The target is a DUF1830 domain-containing protein from Microcoleaceae.

Target sequence: MNSLVTDSCCQVFCGYANTTSAVQIIRIVNIPNWYFEKVIFPGQRLLFEANLDAELDVYTSRFGQPVLVKQIPVVYLQVEQGSDSISGTSTKVMSN

Starting binder sequence: MSEERELSAEEFKRRFSRLFWEAMKEYLQEQLGIDVEGWSKKELREAMKKLAPEAREFFEEFLKEEEE

Backbone model:
Amino acid sequence: MNSLVTDSCCQVFCGYANTTSAVQIIRIVNIPNWYFEKVIFPGQRLLFEANLDAELDVYTSRFGQPVLVKQIPVVYLQVEQGSDSISGTSTKVMSN
Amino acid sequence: MSEERELSAEEFKRRFSRLFWEAMKEYLQEQLGIDVEGWSKKELREAMKKLAPEAREFFEEFLKEEEE
Repeated sequence: MNSLVTDSCCQVFCGYANTTSAVQIIRIVNIPNWYFEKVIFPGQRLLFEANLDAELDVYTSRFGQPVLVKQIPVVYLQVEQGSDSISGTSTKVMSN
Repeated sequence: MSEERELSAEEFKRRFSRLFWEAMKEYLQEQLGIDVEGWSKKELREAMKKLAPEAREFFEEFLKEEEE
């Protein structure tokens, strides 16, 4: 099994939106040597690429203390939208 | 290893404060359409209080530390 194409290149295009009224920090800490930390303001959206195995940890602050409110596998955040990975004819219905 | 997922309040404030200032400048530049790189921290704080009042709890905690 040749895995040269794999493998470590399993990056997926992801989107996250802060739909709350609180500022959030999002982090990915389960991927070795991958450093991802962003602050997302209320109503803000972020598009990013991440390893398929990554988990997005979402924190907020309550009285100056961190509260981990979610852990989301990035597979649930994948965006497949108008830029499907089909080369040639761009028909979105076929990308399923 | 998995201990990196747990944050003490002090580590959270330190990491969040740095990330918050950087993100605040980017957010203000996007919302206002102007360059804010030369603004003081006080100017940034005041603009954020007007544009994102929902974030008051966060930046009041971190701005208080900056005013020391």

All structures and binding effects described here are computed, not measured.

## Design 1

Q: What does F16N do to the starting binder?

A: Predicted affinity decreases. Phe16, in the binder's first helix, rests against target Ile25, and with Asn there the complex cannot be modelled reliably. A small polar amide is probably a poor partner for this hydrophobic spot. The starting binder remains the parent sequence.

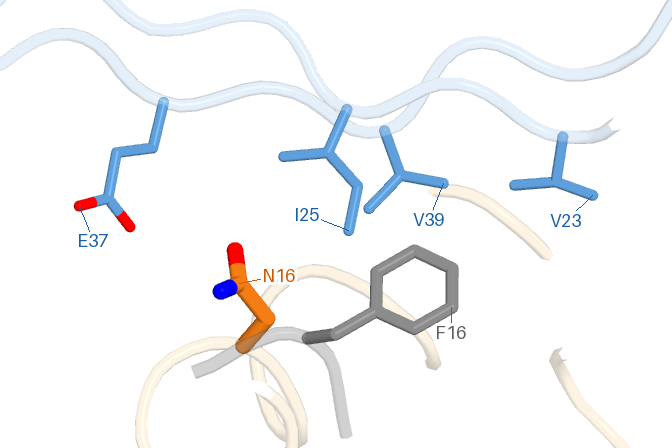
F16N near target Val23, Ile25 and Val39, with the old side chain gray, the new one orange and target residues blue. Here and below, any dashes link polar atoms that lie close in one sampled model; the text goes by what most predictions agree on, which may be fewer bonds.

## Design 2

Q: How does R5L+F12L+A23V fare?

A: It ranks worse and is dropped. In the parent sequence, loop residue Arg5 forms salt bridges with target Glu55 and Asp57. In helix 1, Phe12 meets target Ile25, Ser61, Gln65 and Pro66, while Ala23 meets Val39 and Phe41. The variant has no dependable pose, and no single substitution can be blamed.

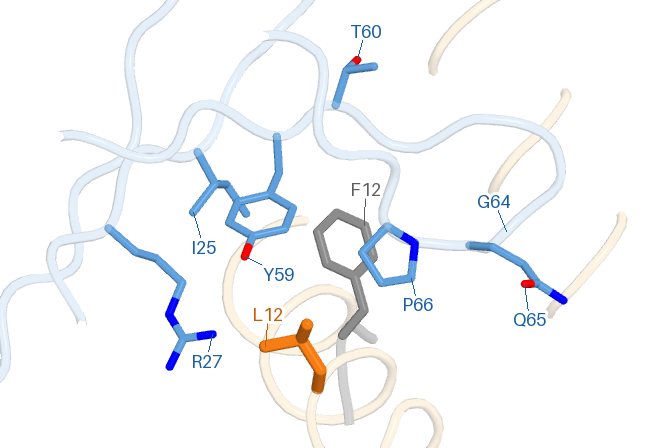
F12L beside target Ile25, Tyr59, Gln65 and Pro66.

## Design 3

Q: What happens with F12S+L19V+Y27F?

A: Computed binding goes down, so the parent sequence stays. These helix 1 substitutions remove the ring beside target Pro66, shorten the side chain against Glu37 and take the hydroxyl off the ring touching Phe41. Lost nonpolar surface may matter, but the new pose is too uncertain to tell.

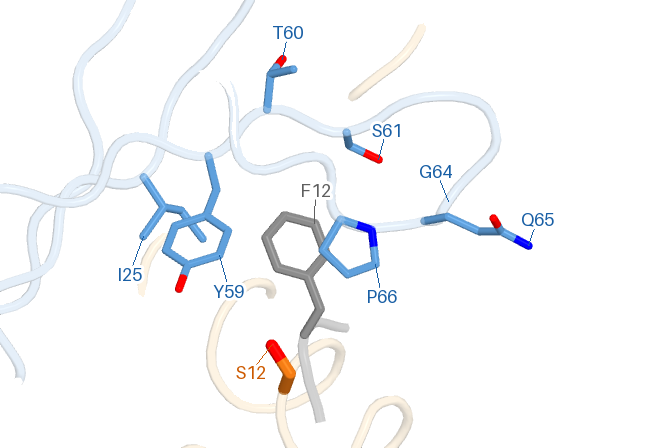
F12S, overlaid on the earlier design's pose, near target Ile25, Ser61, Gln65 and Pro66.

## Design 4

Q: What is the effect of M1S+F16M+A52L?

A: Predicted affinity increases, and this becomes the parent sequence. Flexible, nonpolar Met16 keeps the contact with target Ile25 and adds Val23. Loop residue 52, previously without a steady partner, now reaches target Phe41, as does binder Met24, although helix 3 loses contacts with Ser61 and Gly64. Position 1 stays off the interface. Better hydrophobic coverage plausibly explains the gain, though neither Met16 nor Leu52 is tested alone.

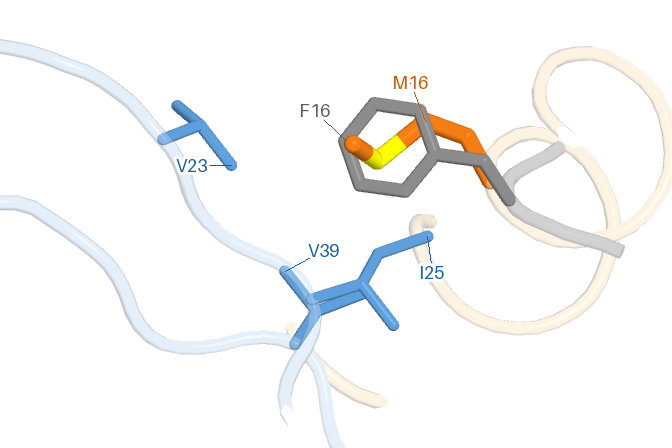
F16M beside target Val23, Ile25 and Val39.

## Design 5

Q: How does F20I compare with the parent sequence?

A: The calculation favors it, and it is kept. This helix 1 position trades target Phe41 for Val39. Binder Phe12 gains Arg27, and Lys13 now touches Pro66 and hydrogen-bonds to the Gly64 backbone, while Arg5 loses its salt bridges. The smaller side chain may let the helix settle more comfortably against the target's strands.

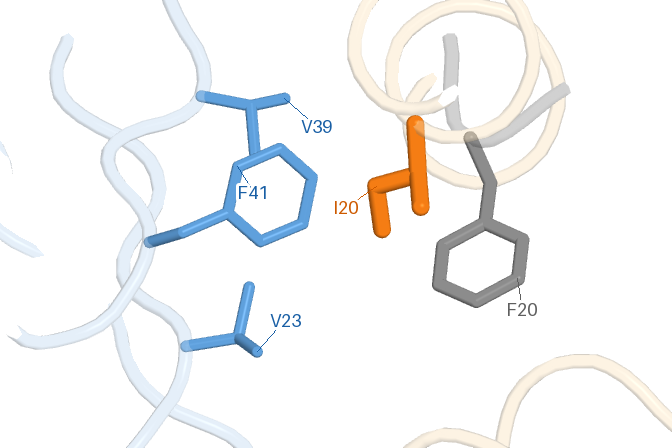
F20I beside target Val23, Val39 and Phe41.

## Design 6

Q: What comes of F12L+E54Q+E65G?

A: Computed binding goes up, giving a new parent sequence. Leu12 keeps the contacts Phe12 had with target Arg27, Tyr59 and Pro66. Loop residue Gln54 likewise keeps Ser21 and Pro42, and position 65 has no steady partner either way. Binder Met16 gains Tyr59, but the contacts otherwise explain little. F12L was also in design 2, so its companions or the surrounding sequence evidently matter.

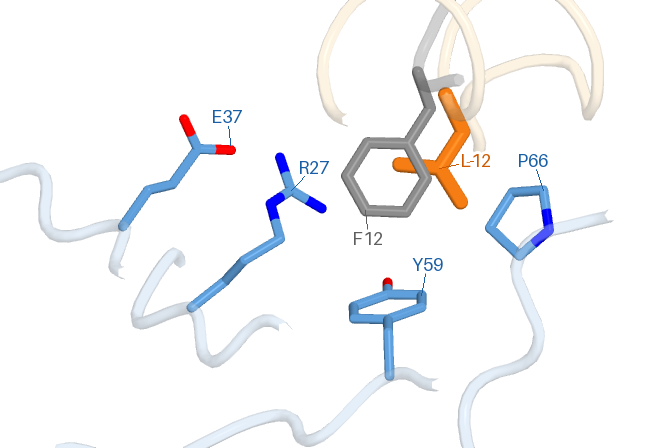
F12L beside target Arg27, Glu37, Tyr59 and Pro66.

## Design 7

Q: What does A55L do?

A: Predicted affinity is about the same, and the parent sequence is retained. Loop residue Ala55 only grazes target Ser21, Val23 and Pro42, whereas Leu lies against Ala22, Val23, Phe41 and Pro42. Meanwhile, binder Ile20 loses a contact it had with Ile25, and Phe59 loses Phe41. The gains and losses may cancel.

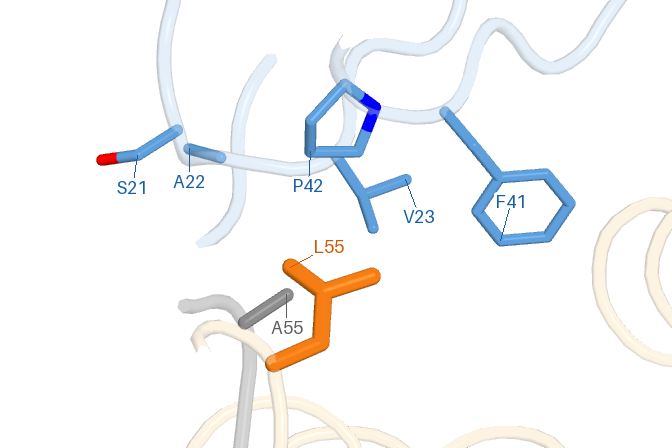
A55L beside target Ala22, Val23, Phe41 and Pro42.

## Design 8

Q: How does R5G+I20F+F62H rank?

A: Far worse, with no trustworthy pose, and it is discarded. Arg5 only brushes target Val29 and Asn30. Ile20, however, sits against Ile25 and Val39, and Phe62 in helix 3 covers Ser61 and Gly64 through Pro66. Restoring Phe20 reverses an earlier gain, and the more polar His62 may cover that loop less well.

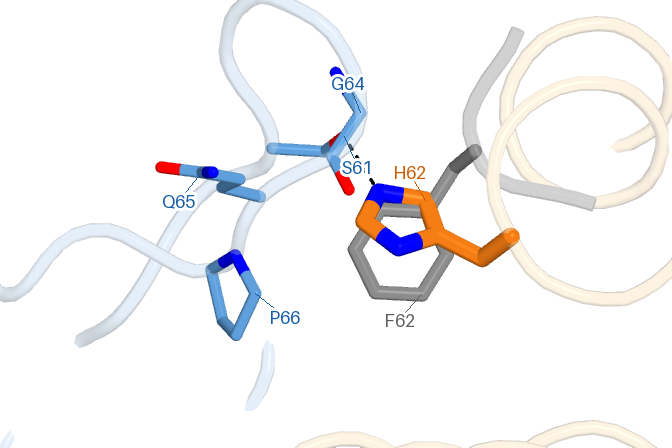
F62H beside target Ser61, Gly64, Gln65 and Pro66.

## Design 9

Q: What follows from L12I+Q54L+E61K?

A: Predicted affinity is lower, so none is kept. Ile12 holds target Pro66 and adds Gln65 but loses Arg27 and Tyr59. Leu54 keeps Pro42 but loses Ser21, and helix 3 position 61 gives up a faint touch on Gly64. Binder Lys13 also loses its hydrogen bond. Isoleucine branches closer to the backbone than leucine and may fit differently, though its effect is not isolated.

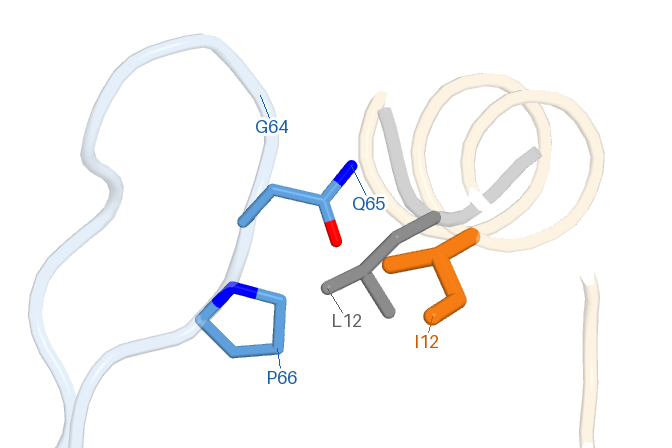
L12I near target Gly64, Gln65 and Pro66, with the old binder overlaid on the new pose.

## Design 10

Q: How does the binder respond to K13N+M48I+L52E?

A: Computed binding goes down sharply, and the parent sequence stands. Lys13 had bonded to the target's Gly64 backbone, while Met48 in helix 2 and Leu52 both leaned on Phe41. Asn may be too short for that bond, and Glu brings charge to a nonpolar contact. Without a reliable pose, both remain inferences.

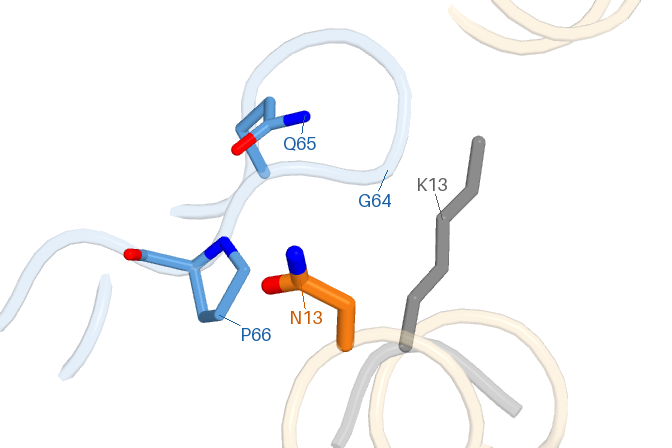
K13N near target Gly64, Gln65 and Pro66.

## Design 11

Q: What is the result of I20Y?

A: It is disfavored by the calculation and set aside. Tyr20 keeps target Ile25 and Val39 and adds Val23, and binder Glu26 gains a salt bridge to Lys38. Yet Lys13 loses its hydrogen bond to Gly64, and Phe62 lets go of Gln65 and Pro66. As with Phe20, a bulky ring here seems to cost contacts elsewhere.

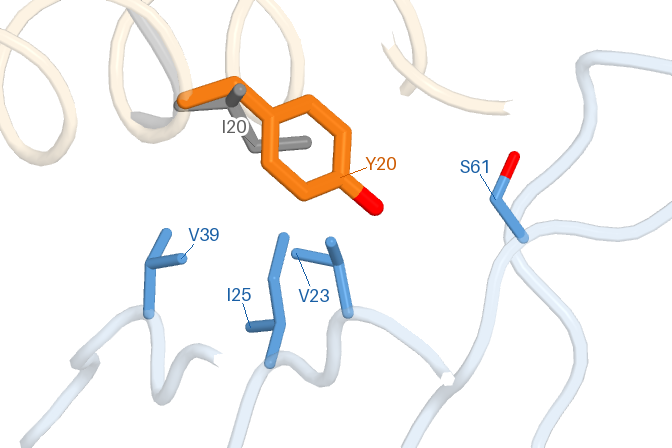
I20Y beside target Val23, Ile25, Val39 and Ser61.

## Design 12

Q: Where does R5F+L12Y+F62M rank?

A: It ranks worse and is not carried forward. The binder shifts, and Phe5 finds no steady partner. Tyr12 retains only target Pro66, losing Arg27 and Tyr59, while Met62 retains only Gly64. Binder Lys13 loses Gly64 and Pro66, and Met16 loses Tyr59. Weaker coverage around Pro66 probably contributes.

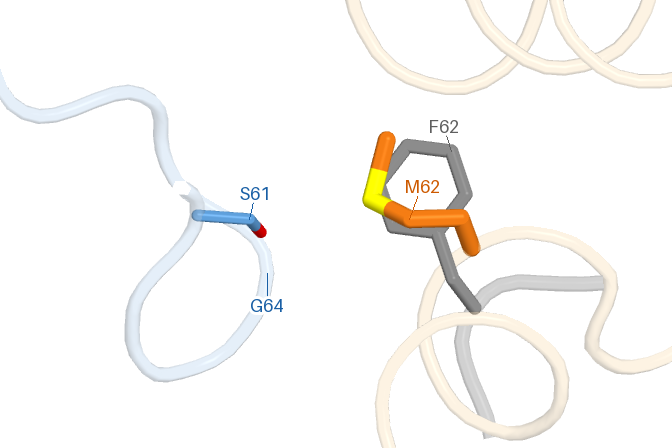
F62M near target Ser61 and Gly64, with the old binder overlaid on the new pose.

## Design 13

Q: What does A23Y+Y27F+F58V change?

A: Predicted affinity decreases steeply, leaving the parent sequence in place. Ala23 sits close against target Val39 and Phe41, where Tyr may not fit. Tyr27 touches Phe41 and Gln44, and Phe58 in helix 3 touches Val23 and Ser61, which a short Val might not reach. No clear pose emerges to distinguish these possibilities.

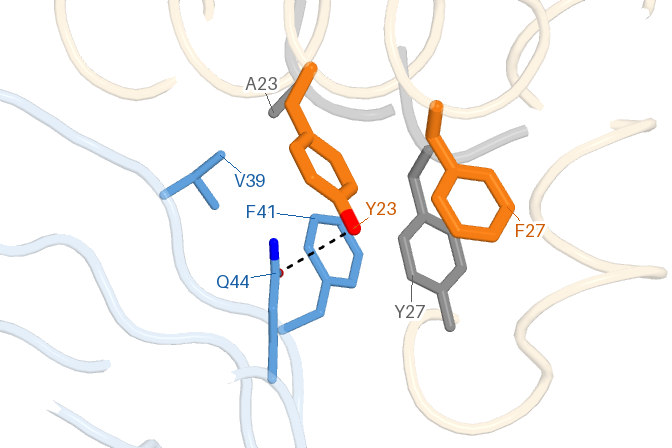
A23Y and Y27F near target Val39, Phe41 and Gln44.

## Design 14

Q: What happens with A23V+F58L+F62Y?

A: Predicted affinity is much lower, the pose is unresolved, and the design is dropped. Val adds bulk beside target Val39 and Phe41, Leu removes the ring against Val23, and Tyr adds a hydroxyl near the Gly64 loop. Even conservative substitutions can be costly together. Every design enlarging Ala23 so far ranks worse, which hints at limited room.

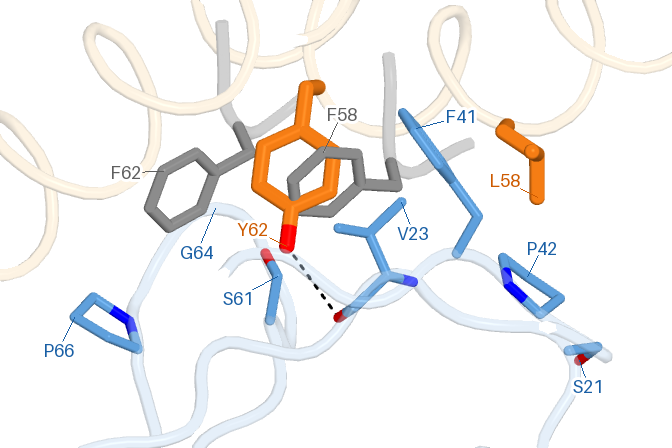
F62Y and F58L near target Val23, Ser61, Gly64 and Pro66.

## Design 15

Q: How does S2P+I20A+R56E fare?

A: It ranks better and becomes the parent sequence. Neither loop position 2 nor helix 3 position 56 has a steady target contact before or after. Ala20 only skims target Val39, where Ile met both Ile25 and Val39. The contacts do not explain the gain. It fits a preference for less bulk at position 20, but the other substitutions may contribute.

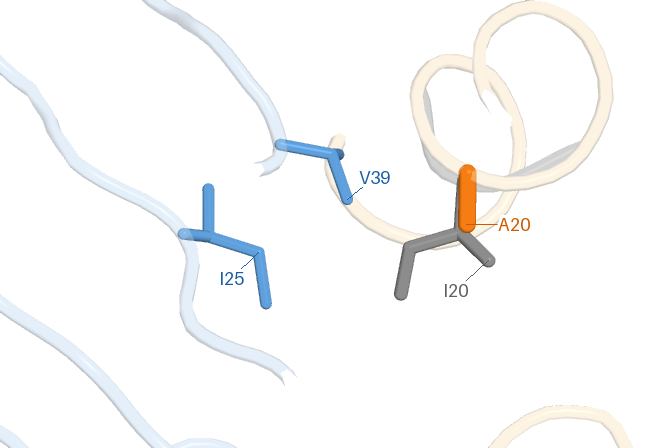
I20A beside target Ile25 and Val39.

## Design 16

Q: What is the effect of A20D+A23Y+L52A?

A: The calculation strongly disfavors it, and the parent sequence is unchanged. Asp20 puts charge near target Val39, Tyr23 may crowd Val39 and Phe41, and Ala52 removes the leucine that reached Phe41. Any of these could contribute, as the binder can no longer be placed with confidence.

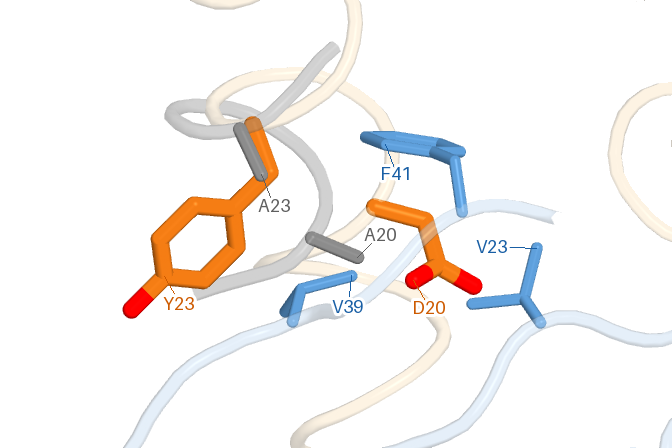
A23Y and A20D near target Val23, Val39 and Phe41.

## The final binder

Design 15 is the best overall, with a confidently modelled interface and far higher predicted affinity than the start. It carries M1S+S2P+F12L+F16M+F20A+A52L+E54Q+R56E+E65G.

Final sequence: SPEERELSAEELKRRMSRLAWEAMKEYLQEQLGIDVEGWSKKELREAMKKLLPQAEEFFEEFLKGEEE

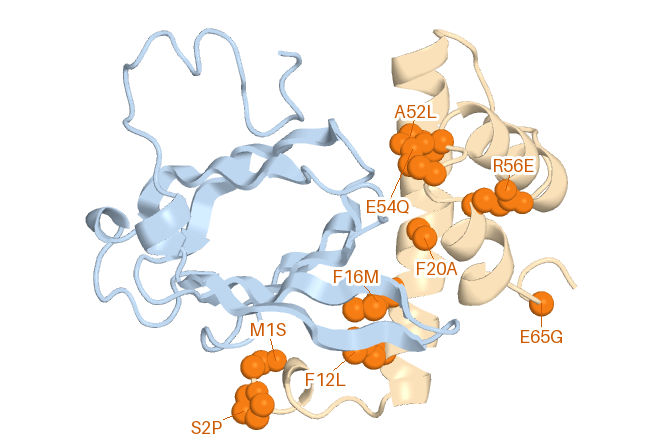
The final complex, with the target pale blue, the binder pale orange and side chains that differ from the start as orange spheres.

## What the target wants

The predictions favor nonpolar coverage of the target's strands and neighboring loops. Target Phe41 is surrounded by binder Ala23, Met24, Tyr27, Met48, Leu52 and Phe59. Around target Tyr59 and Pro66, the preferred binder has aliphatic Leu12 and Met16, the latter also covering Ile25. Aromatic Phe58 meets Val23 and Ser61, and Phe62 covers the Gly64 loop. Binder Lys13 supplies a hydrogen bond to the Gly64 backbone, and Arg15 a salt bridge to Glu37, though Arg15 is never varied.

Facing target Val39, the predictions favor Ala or Ile at binder position 20 and Ala at 23. Single substitutions argue against Asn at 16 and aromatic rings at 20, and show no benefit from Leu at 55. Less certainly, since the evidence comes from combined substitutions, the predictions disfavor enlarging Ala23, placing acidic residues at 20 or 52, and replacing Lys13, Phe58 or Phe62.